# Editing an antibody Fv against an HTH LytTR-type domain

The target is an HTH LytTR-type domain-containing protein from Hymenobacter.

Target sequence: MRLAEVWLFEISGSYTQIYFDQHRPLIPRTLQHLEQRLDGRVFFRANRQQIINLNWVESIEPWFSNTLKIRLRGGPEVEVSRQQSGRFRELLSL

Starting heavy (HC) and light (LC) variable domains, each numbered sequentially: VH: QVQLVQSGAEVKKPGASVKVSCKASGYTITKDDVHWVRQAPGQGLEWMGEIDVLDDTTNYNEKFNTRVTMTRDTSTSTVYMELSSLRSEDTAVYYCVLEAFSEVVLGLQYWGQGTTVTVSS VL: DIQLTQSPSFLSASVGDRVTITCSASTSDGVIEWYQQKPGKAPKLLIYTNSFLASGVPSRFSGSGSGTEFTLTISSLQPEDFATYYCHQASSSPSTFGQGTKLEIK

Co-folded model of the target and the binder:
């Protein structure tokens, strides 16, 4: 598996679930551990539970309480927390 | 291609210390994790601990916590494991293992050739 | 600490045999890896997350299991498969290995 093929990292109990193609392997590394290492131009910490691949973002719309709702290619939806929304808008320009 | 080259075999007396080096070639260790795993003759694998090369934090197996020190030299892509107060039961092959954070983030991927440490009086 | 117990510790088999090795974890929710080690060499990753094949690993290897019970299966044993096999967990510190299963030629 290559990192470029991964479109989502998500907390799953004491593990992090990796999403690529139809596969959902688990790793014993925290999102904080991953966030420190992942290329911040490609991967973005959307909220406490999820890191997304910005290359998989299909649509973005405003959501409740100054959050953003994004749709990734293939259908999953992710909420960008209020704390992260400003940085998200900056990374995507405008 | 990633290769981990470890320092040569060591013969030590009880009470001494040993410091094993592990150098990456074909890869620069920057934001990766390096583990140390040992194997006594005819026995299984035993995890000793890990060092996060990005921020120099360590996590040691409690069994070794007072005797093991892991360090890094990022300028040479080299990590070190030092084991002090050696005993005969520390006789083992010592492996460094690179958990490379560039293409694959799954399991213990790249292993050094091993360093034999013999502790005898 | 999570203890991993492999069964059997030793196995004698012939080329072409189907071989199954088990790994039992002391606590549930284990996610394990399988490693192959030949004499004088470092271990090699075979299986991660219970059932996924590592890159370059032949399809005759398969992993299964969940909770506390995991298996490694070799569907048709080849001469190069005679080795020692270890299960491994890194979900709880310290990370631990099973005691190993030595697979020998009959």
């Amino acid at each position: 598996m290559r990192l470029a093929e991964v479109w989502l990292f998500e907390i799953s109990g004491s593990y992090t679930q990796i999403y690529f193609d139809q596969h959902r392997p688990l790793i014993p590394r925290t999102l904080q551990h991953l966030e420190q290492r992942l290329d911040g131009r490609v991967f973005f910490r959307a909220n406490r539970q999820q890191i997304i691949n910005l290359n998989w973002v299909e649509s973005i719309e405003p959501w409740f309480s100054n959050t953003l709702k994004i749709r990734l290619r293939g259908g999953p939806e992710v909420e960008v927390s209020r704390q992260q929304s400003g940085r998200f808008r900056e990374l995507l320009s405008l | 291609q990633v290769q981990l080259v470890q320092s040569g075999a060591e013969v030590k007396k009880p009470g001494a210390s040993v410091k094993v080096s592990c150098k990456a070639s074909g890869y620069t260790i920057t934001k990766d994790d390096v583990h140390w795993v040992r194997q006594a003759p005819g026995q299984g694998l035993e995890w000793m601990g890990e060092i996060d090369v990005l921020d120099d934090t360590t996590n040691y197996n409690e069994k070794f916590n007072t005797r093991v020190t892991m360090t890094r030299d990022t300028s040479t892509s080299t990590v070190y494991m030092e084991l002090s107060s050696l005993r005969s039961e520390d006789t083992a092959v010592y492996y460094c293992v690179l958990e490379a954070f560039s293409e694959v983030v799954l399991g213990l991927q790249y292993w050094g050739q091993g360093t034999t440490v013999t502790v005898s009086s | 600490d999570i203890q991993l117990t492999q069964s059997p510790s030793f196995l004698s088999a012939s080329v072409g045999d189907r071989v199954t090795i088990t790994c039992s974890a002391s606590t549930s929710d284990g996610v394990i890896e399988w490693y192959q080690q030949k004499p004088g060499k470092a271990p090699k990753l075979l299986i991660y997350t219970n059932s996924f094949l590592a890159s370059g690993v032949p399809s005759r290897f398969s992993g299964s299991g969940s909770g506390t019970e995991f298996t490694l299966t070799i569907s048709s044993l080849q001469p190069e498969d005679f080795a020692t096999y270890y299960c491994h967990q890194a979900s709880s510190s310290p990370s631990t290995f099973g005691q190993g299963t030595k697979l020998e030629i009959k």

Every structure and outcome here is a computational prediction, and none comes from an assay.

## HC K31G and LC F52N

We begin with HC K31, in CDR-H1, which hydrogen bonds with and packs against the target's R37, and LC F52, in CDR-L2, which rests on the target's P25. (Residues without a chain label belong to the target.) With glycine and asparagine in their places, the mutant underperforms badly in silico. The model cannot place it confidently, perhaps because two packing side chains go at once.

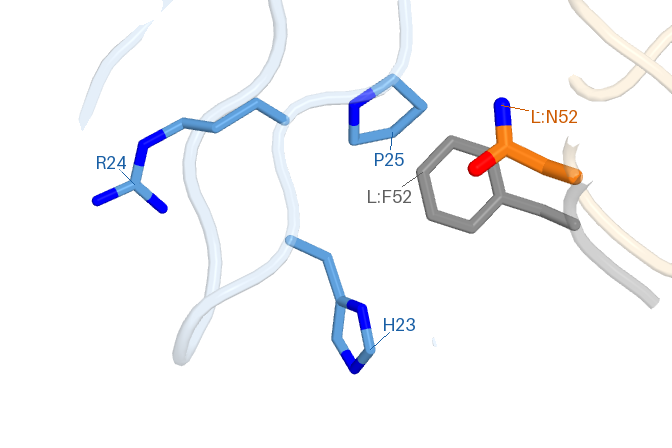
LC F52N near target H23, R24 and P25, with the old side chain gray, the new one orange and target residues blue. Here and below, any dashes link polar atoms that lie close in one sampled model; some don't hold up in repeat predictions, and the text doesn't count them.

## LC F52R and LC A90K

Now LC F52 trades its ring on P25 for arginine, while LC A90, which grazes P28 from CDR-L3, becomes lysine. This pair is predicted to be very damaging. No reliable pose emerges, but two added positive charges may be unwelcome on an arginine-rich surface.

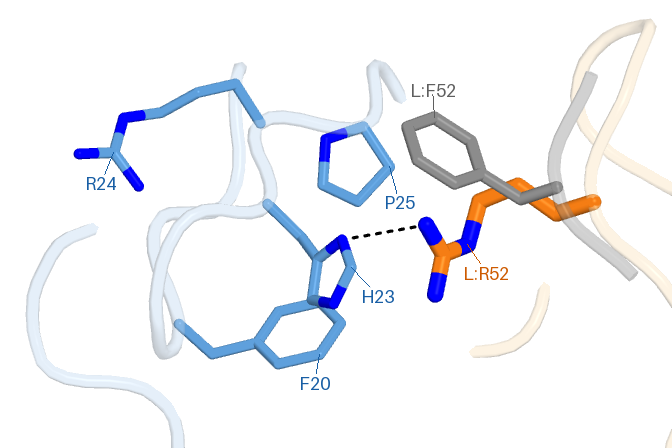
LC F52R with target F20, H23, R24 and P25.

## HC L54N and HC E99G

HC L54, in CDR-H2, leans on the helical Q36 and R37, and HC E99, in CDR-H3, forms a salt bridge with R29. Changing them to asparagine and glycine is predicted to weaken binding sharply. The pose becomes uncertain, and either the lost packing or the lost charge could be responsible.

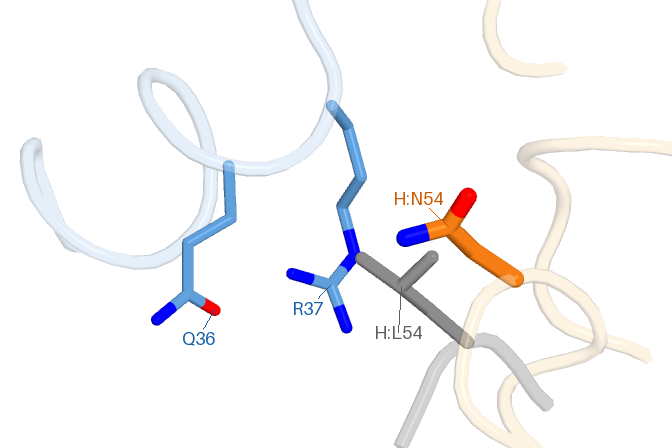
HC L54N with target Q36 and R37.

## HC K31E and LC T49I

Here we reverse the charge of HC K31, beside R37. Isoleucine also replaces LC T49, which packs on P25 and L26 and hydrogen bonds to the L26 backbone. The mutant is far less likely to bind, by the model, and has no dependable pose. Isoleucine lacks threonine's hydroxyl, which may matter against exposed backbone.

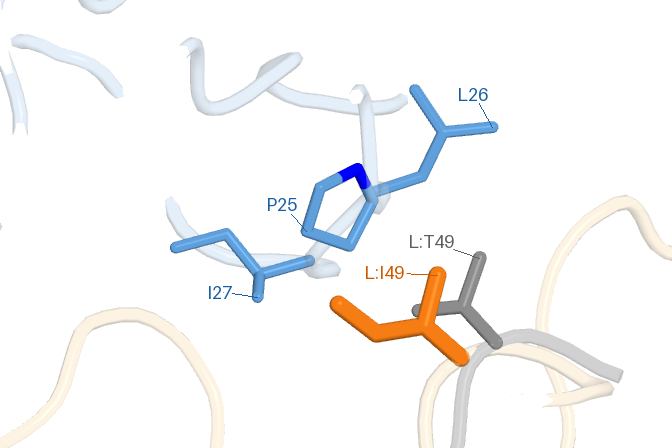
LC T49I, laid onto the earlier design's pose, with target P25, L26 and I27.

## LC D29N and LC S91N

Both positions hydrogen bond with Y15, on a target strand: LC D29 from CDR-L1 through a backbone contact, and LC S91 from CDR-L3, with some packing too. Putting asparagine at both is expected to hurt. Without a trustworthy pose, we can only suspect that the fit around Y15 is disturbed.

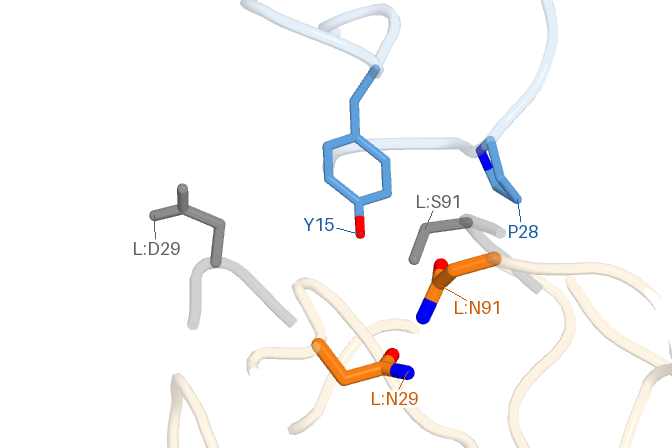
LC S91N and LC D29N with target Y15 and P28.

## HC F101A and LC D29M

HC F101, in CDR-H3, packs against L34, R37 and L38. We cut it back to alanine and put methionine at LC D29, the partner of Y15. In silico the mutant underperforms, and it settles into no clear pose. Alanine probably leaves the two leucines uncovered, though the methionine may contribute.

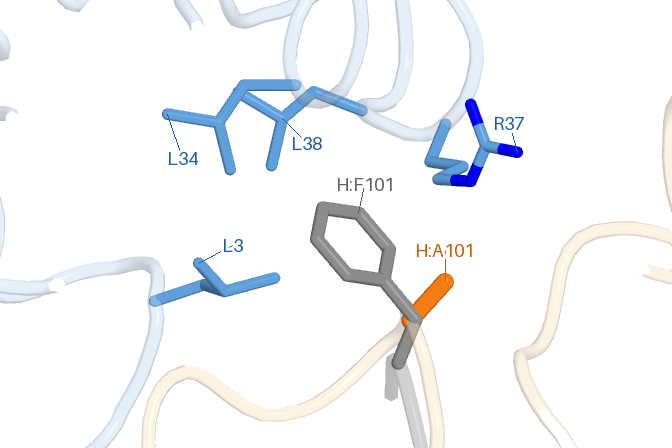
HC F101A with target L3, L34, R37 and L38.

## HC H35R and HC S102T

These residues make only glancing contact, HC H35 with R29 and HC S102 with L3. Arginine and threonine here are predicted to weaken binding. The placement is unreliable, though repulsion between the new arginine and R29 is conceivable. So far, the starting design remains the parent sequence.

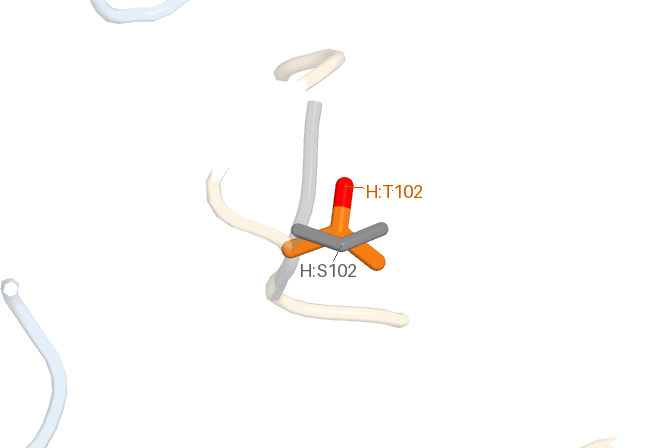
HC S102T, with no target residue close enough to be drawn.

## HC D33L and LC G30N

HC D33, in CDR-H1, forms a salt bridge with R29 and a hydrogen bond with the target's H33, while LC G30 just brushes Y15. With leucine and asparagine in their places, the mutant outperforms the parent sequence in silico, and both edits carry forward.

The contacts don't explain why. Leucine only skims R29, H33 and R37, asparagine adds no firm contact, and HC E50 loses its own salt bridge to R29. Apparently the aspartate is dispensable.

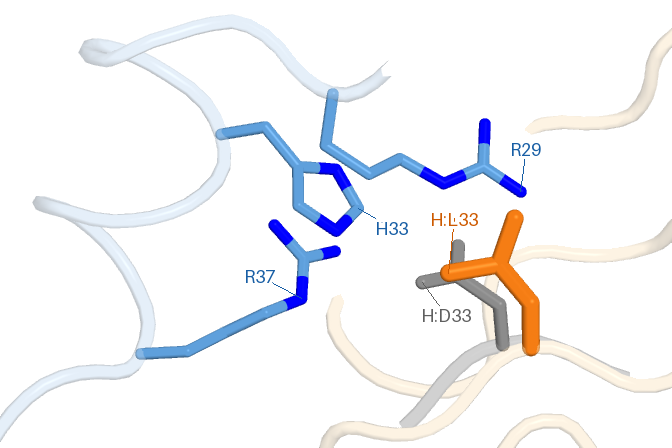
HC D33L with target R29, H33 and R37.

## HC L33R and LC S91G

The loosely fitting HC L33 now becomes arginine, and LC S91, hydrogen bonded to Y15, becomes glycine. The pair is predicted to be tolerated, with no real change, so we keep the parent sequence. Arginine packs on R29 and H33 but brings like charges together, while glycine hardly reaches Y15 or P28. The added packing may offset those costs.

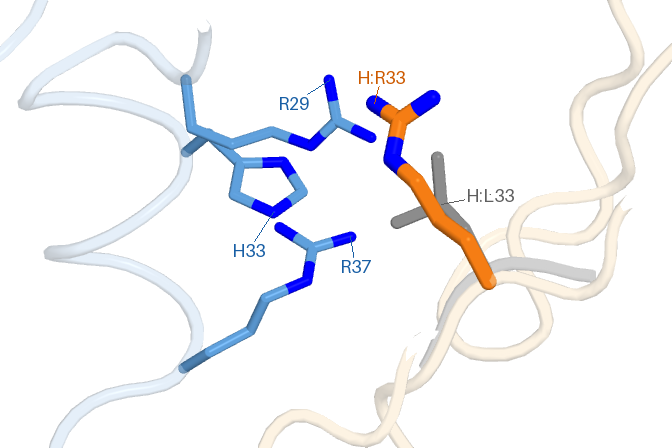
HC L33R with target R29, H33 and R37.

## HC D52N and LC F52L

HC D52, in CDR-H2, forms a salt bridge with R37, and LC F52 currently lies against H23 and P25. Swapping in asparagine and leucine is expected to hurt a great deal. No convincing pose survives. The edits look conservative, yet one removes a charge and the other a flat ring, and either may matter.

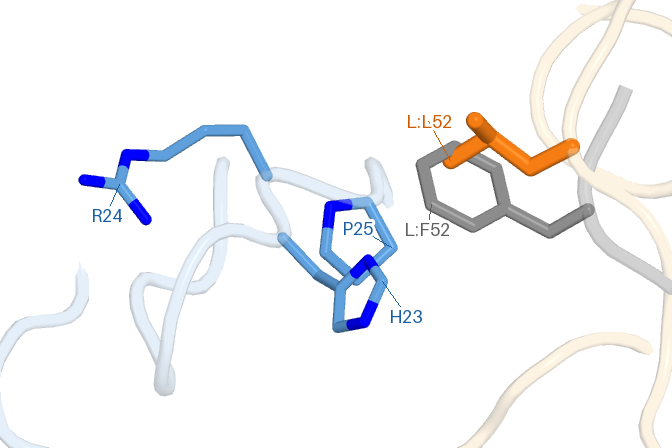
LC F52L with target H23, R24 and P25.

## HC F101D and HC L106T

In CDR-H3, HC F101 covers L3, L34, R37 and L38, while HC L106 touches M1, P25 and I27. With aspartate and threonine instead, the model finds binding much less likely. It offers no firm pose, but small polar groups probably suit this largely hydrophobic patch poorly.

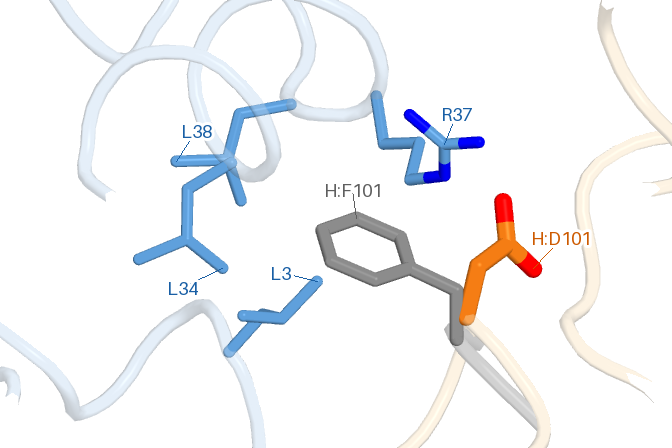
HC F101D with target L3, L34, R37 and L38.

## HC K31E and LC S91L

We return to glutamate at HC K31, which holds R37, this time with leucine at LC S91, which holds Y15. The combination is predicted to be damaging.

Glutamate keeps one backbone hydrogen bond to R37 but loses the other bond and the packing. Leucine packs on S14 and Y15 without serine's hydrogen bond, and LC F52 shifts from H23 to R24. A favorable charge near R37 seems not to cover these losses.

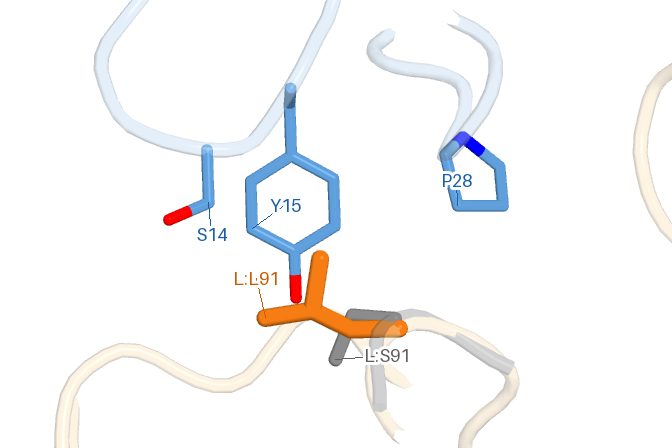
LC S91L with target S14, Y15 and P28.

## HC L33F and LC A54Q

HC L33, still only skimming R29, H33 and R37, becomes phenylalanine. LC A54, in CDR-L2 with no stable target contact, becomes glutamine. Together they are predicted to strengthen binding, and both join the parent sequence.

The ring packs against all three target residues, and the salt bridge from HC E50 to R29 returns. Aromatic faces suit arginine and histidine, and the glutamine makes no lasting contact, so phenylalanine is the likelier contributor.

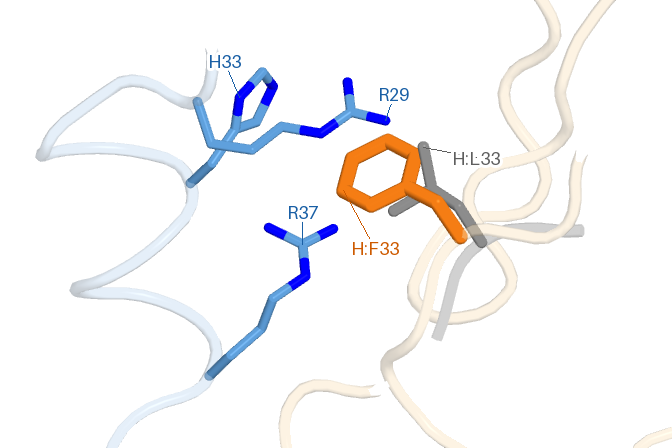
HC L33F with target R29, H33 and R37.

## HC V104L and LC F52Y

HC V104, in CDR-H3, packs on M1, L3 and I18 and shares a backbone hydrogen bond with M1. LC F52 sits on R24 and P25. Changing them to leucine and tyrosine is predicted to be advantageous, and we carry both forward.

Leucine gives up that backbone bond but extends the packing to F9. Tyrosine keeps the ring, adds H23 and hydrogen bonds to the R24 backbone. Either gain could matter, and together they seem to outweigh the further loss of LC D29's bond to Y15.

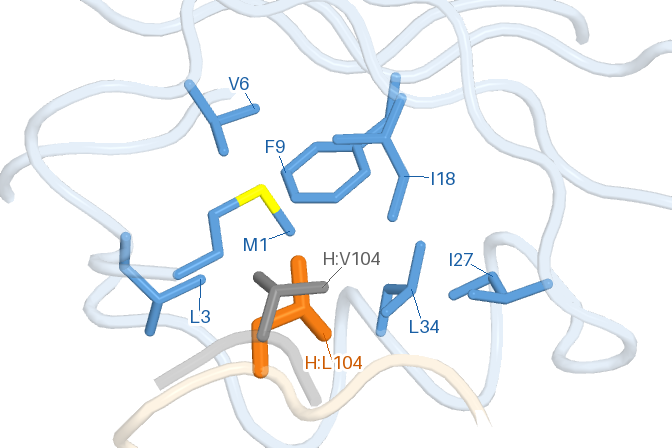
HC V104L with target M1, L3, V6, F9, I18, I27 and L34.

## HC S102T and LC Y48N

HC S102, at the edge of L3, again becomes threonine, and the framework residue LC Y48, which packs on P25, becomes asparagine. This mutant underperforms in silico. Threonine still only grazes L3, whereas asparagine loses steady contact with the target, so the missing ring is the more plausible cause.

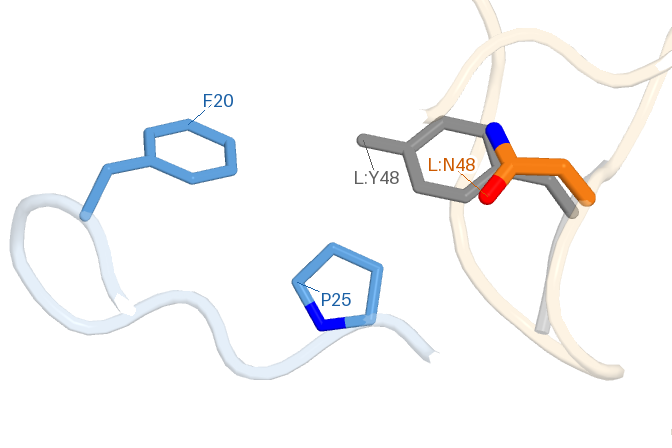
LC Y48N with target F20 and P25.

## HC K31D and HC D52Y

Both residues engage R37, HC K31 through hydrogen bonds and packing, and HC D52 through a salt bridge. Replacing them with aspartate and tyrosine is predicted to weaken binding greatly. The new aspartate scarcely reaches R37, and tyrosine packs on H33 instead. Releasing R37 at both positions probably explains the drop.

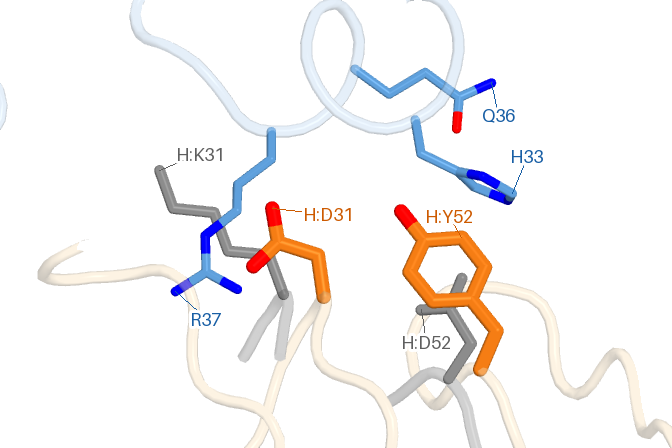
HC D52Y and HC K31D with target H33, Q36 and R37.

## The best design overall

The best design carries HC D33F and V104L with LC G30N, F52Y and A54Q. It far outperforms the start in silico, although the model is only moderately confident of its interface.

Its sequence: VH: QVQLVQSGAEVKKPGASVKVSCKASGYTITKDFVHWVRQAPGQGLEWMGEIDVLDDTTNYNEKFNTRVTMTRDTSTSTVYMELSSLRSEDTAVYYCVLEAFSELVLGLQYWGQGTTVTVSS VL: DIQLTQSPSFLSASVGDRVTITCSASTSDNVIEWYQQKPGKAPKLLIYTNSYLQSGVPSRFSGSGSGTEFTLTISSLQPEDFATYYCHQASSSPSTFGQGTKLEIK

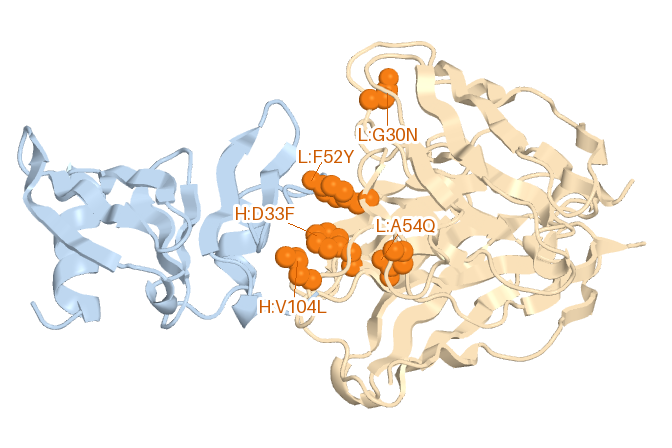
The whole final complex, with the target pale blue, the binder pale orange and side chains that differ from the start as orange spheres.

## What this target wants

Every mutant pairs two edits, so preferences at single positions are inferences. Around the target's R29, H33 and R37, the predictions favor an aromatic ring at HC 33 among acidic partners: HC E50 and E99 for R29, and HC D52 for R37. They also favor keeping lysine at HC 31 and leucine at HC 54 against R37.

The hydrophobic surface of M1, L3, F9, I18, L34 and L38 appears to want large nonpolar side chains, here HC F101, L104 and L106. Along the loop from H23 to L26, the model prefers tyrosines at LC 48 and 52 and threonine at LC 49. Y15 is held by LC V31 and the small, polar LC S91.

The predictions argue against removing the rings at HC 101, LC 48 or LC 52, neutralizing HC D52 or E99, and enlarging LC S91. They also discourage making HC 31 acidic simply because an arginine is nearby.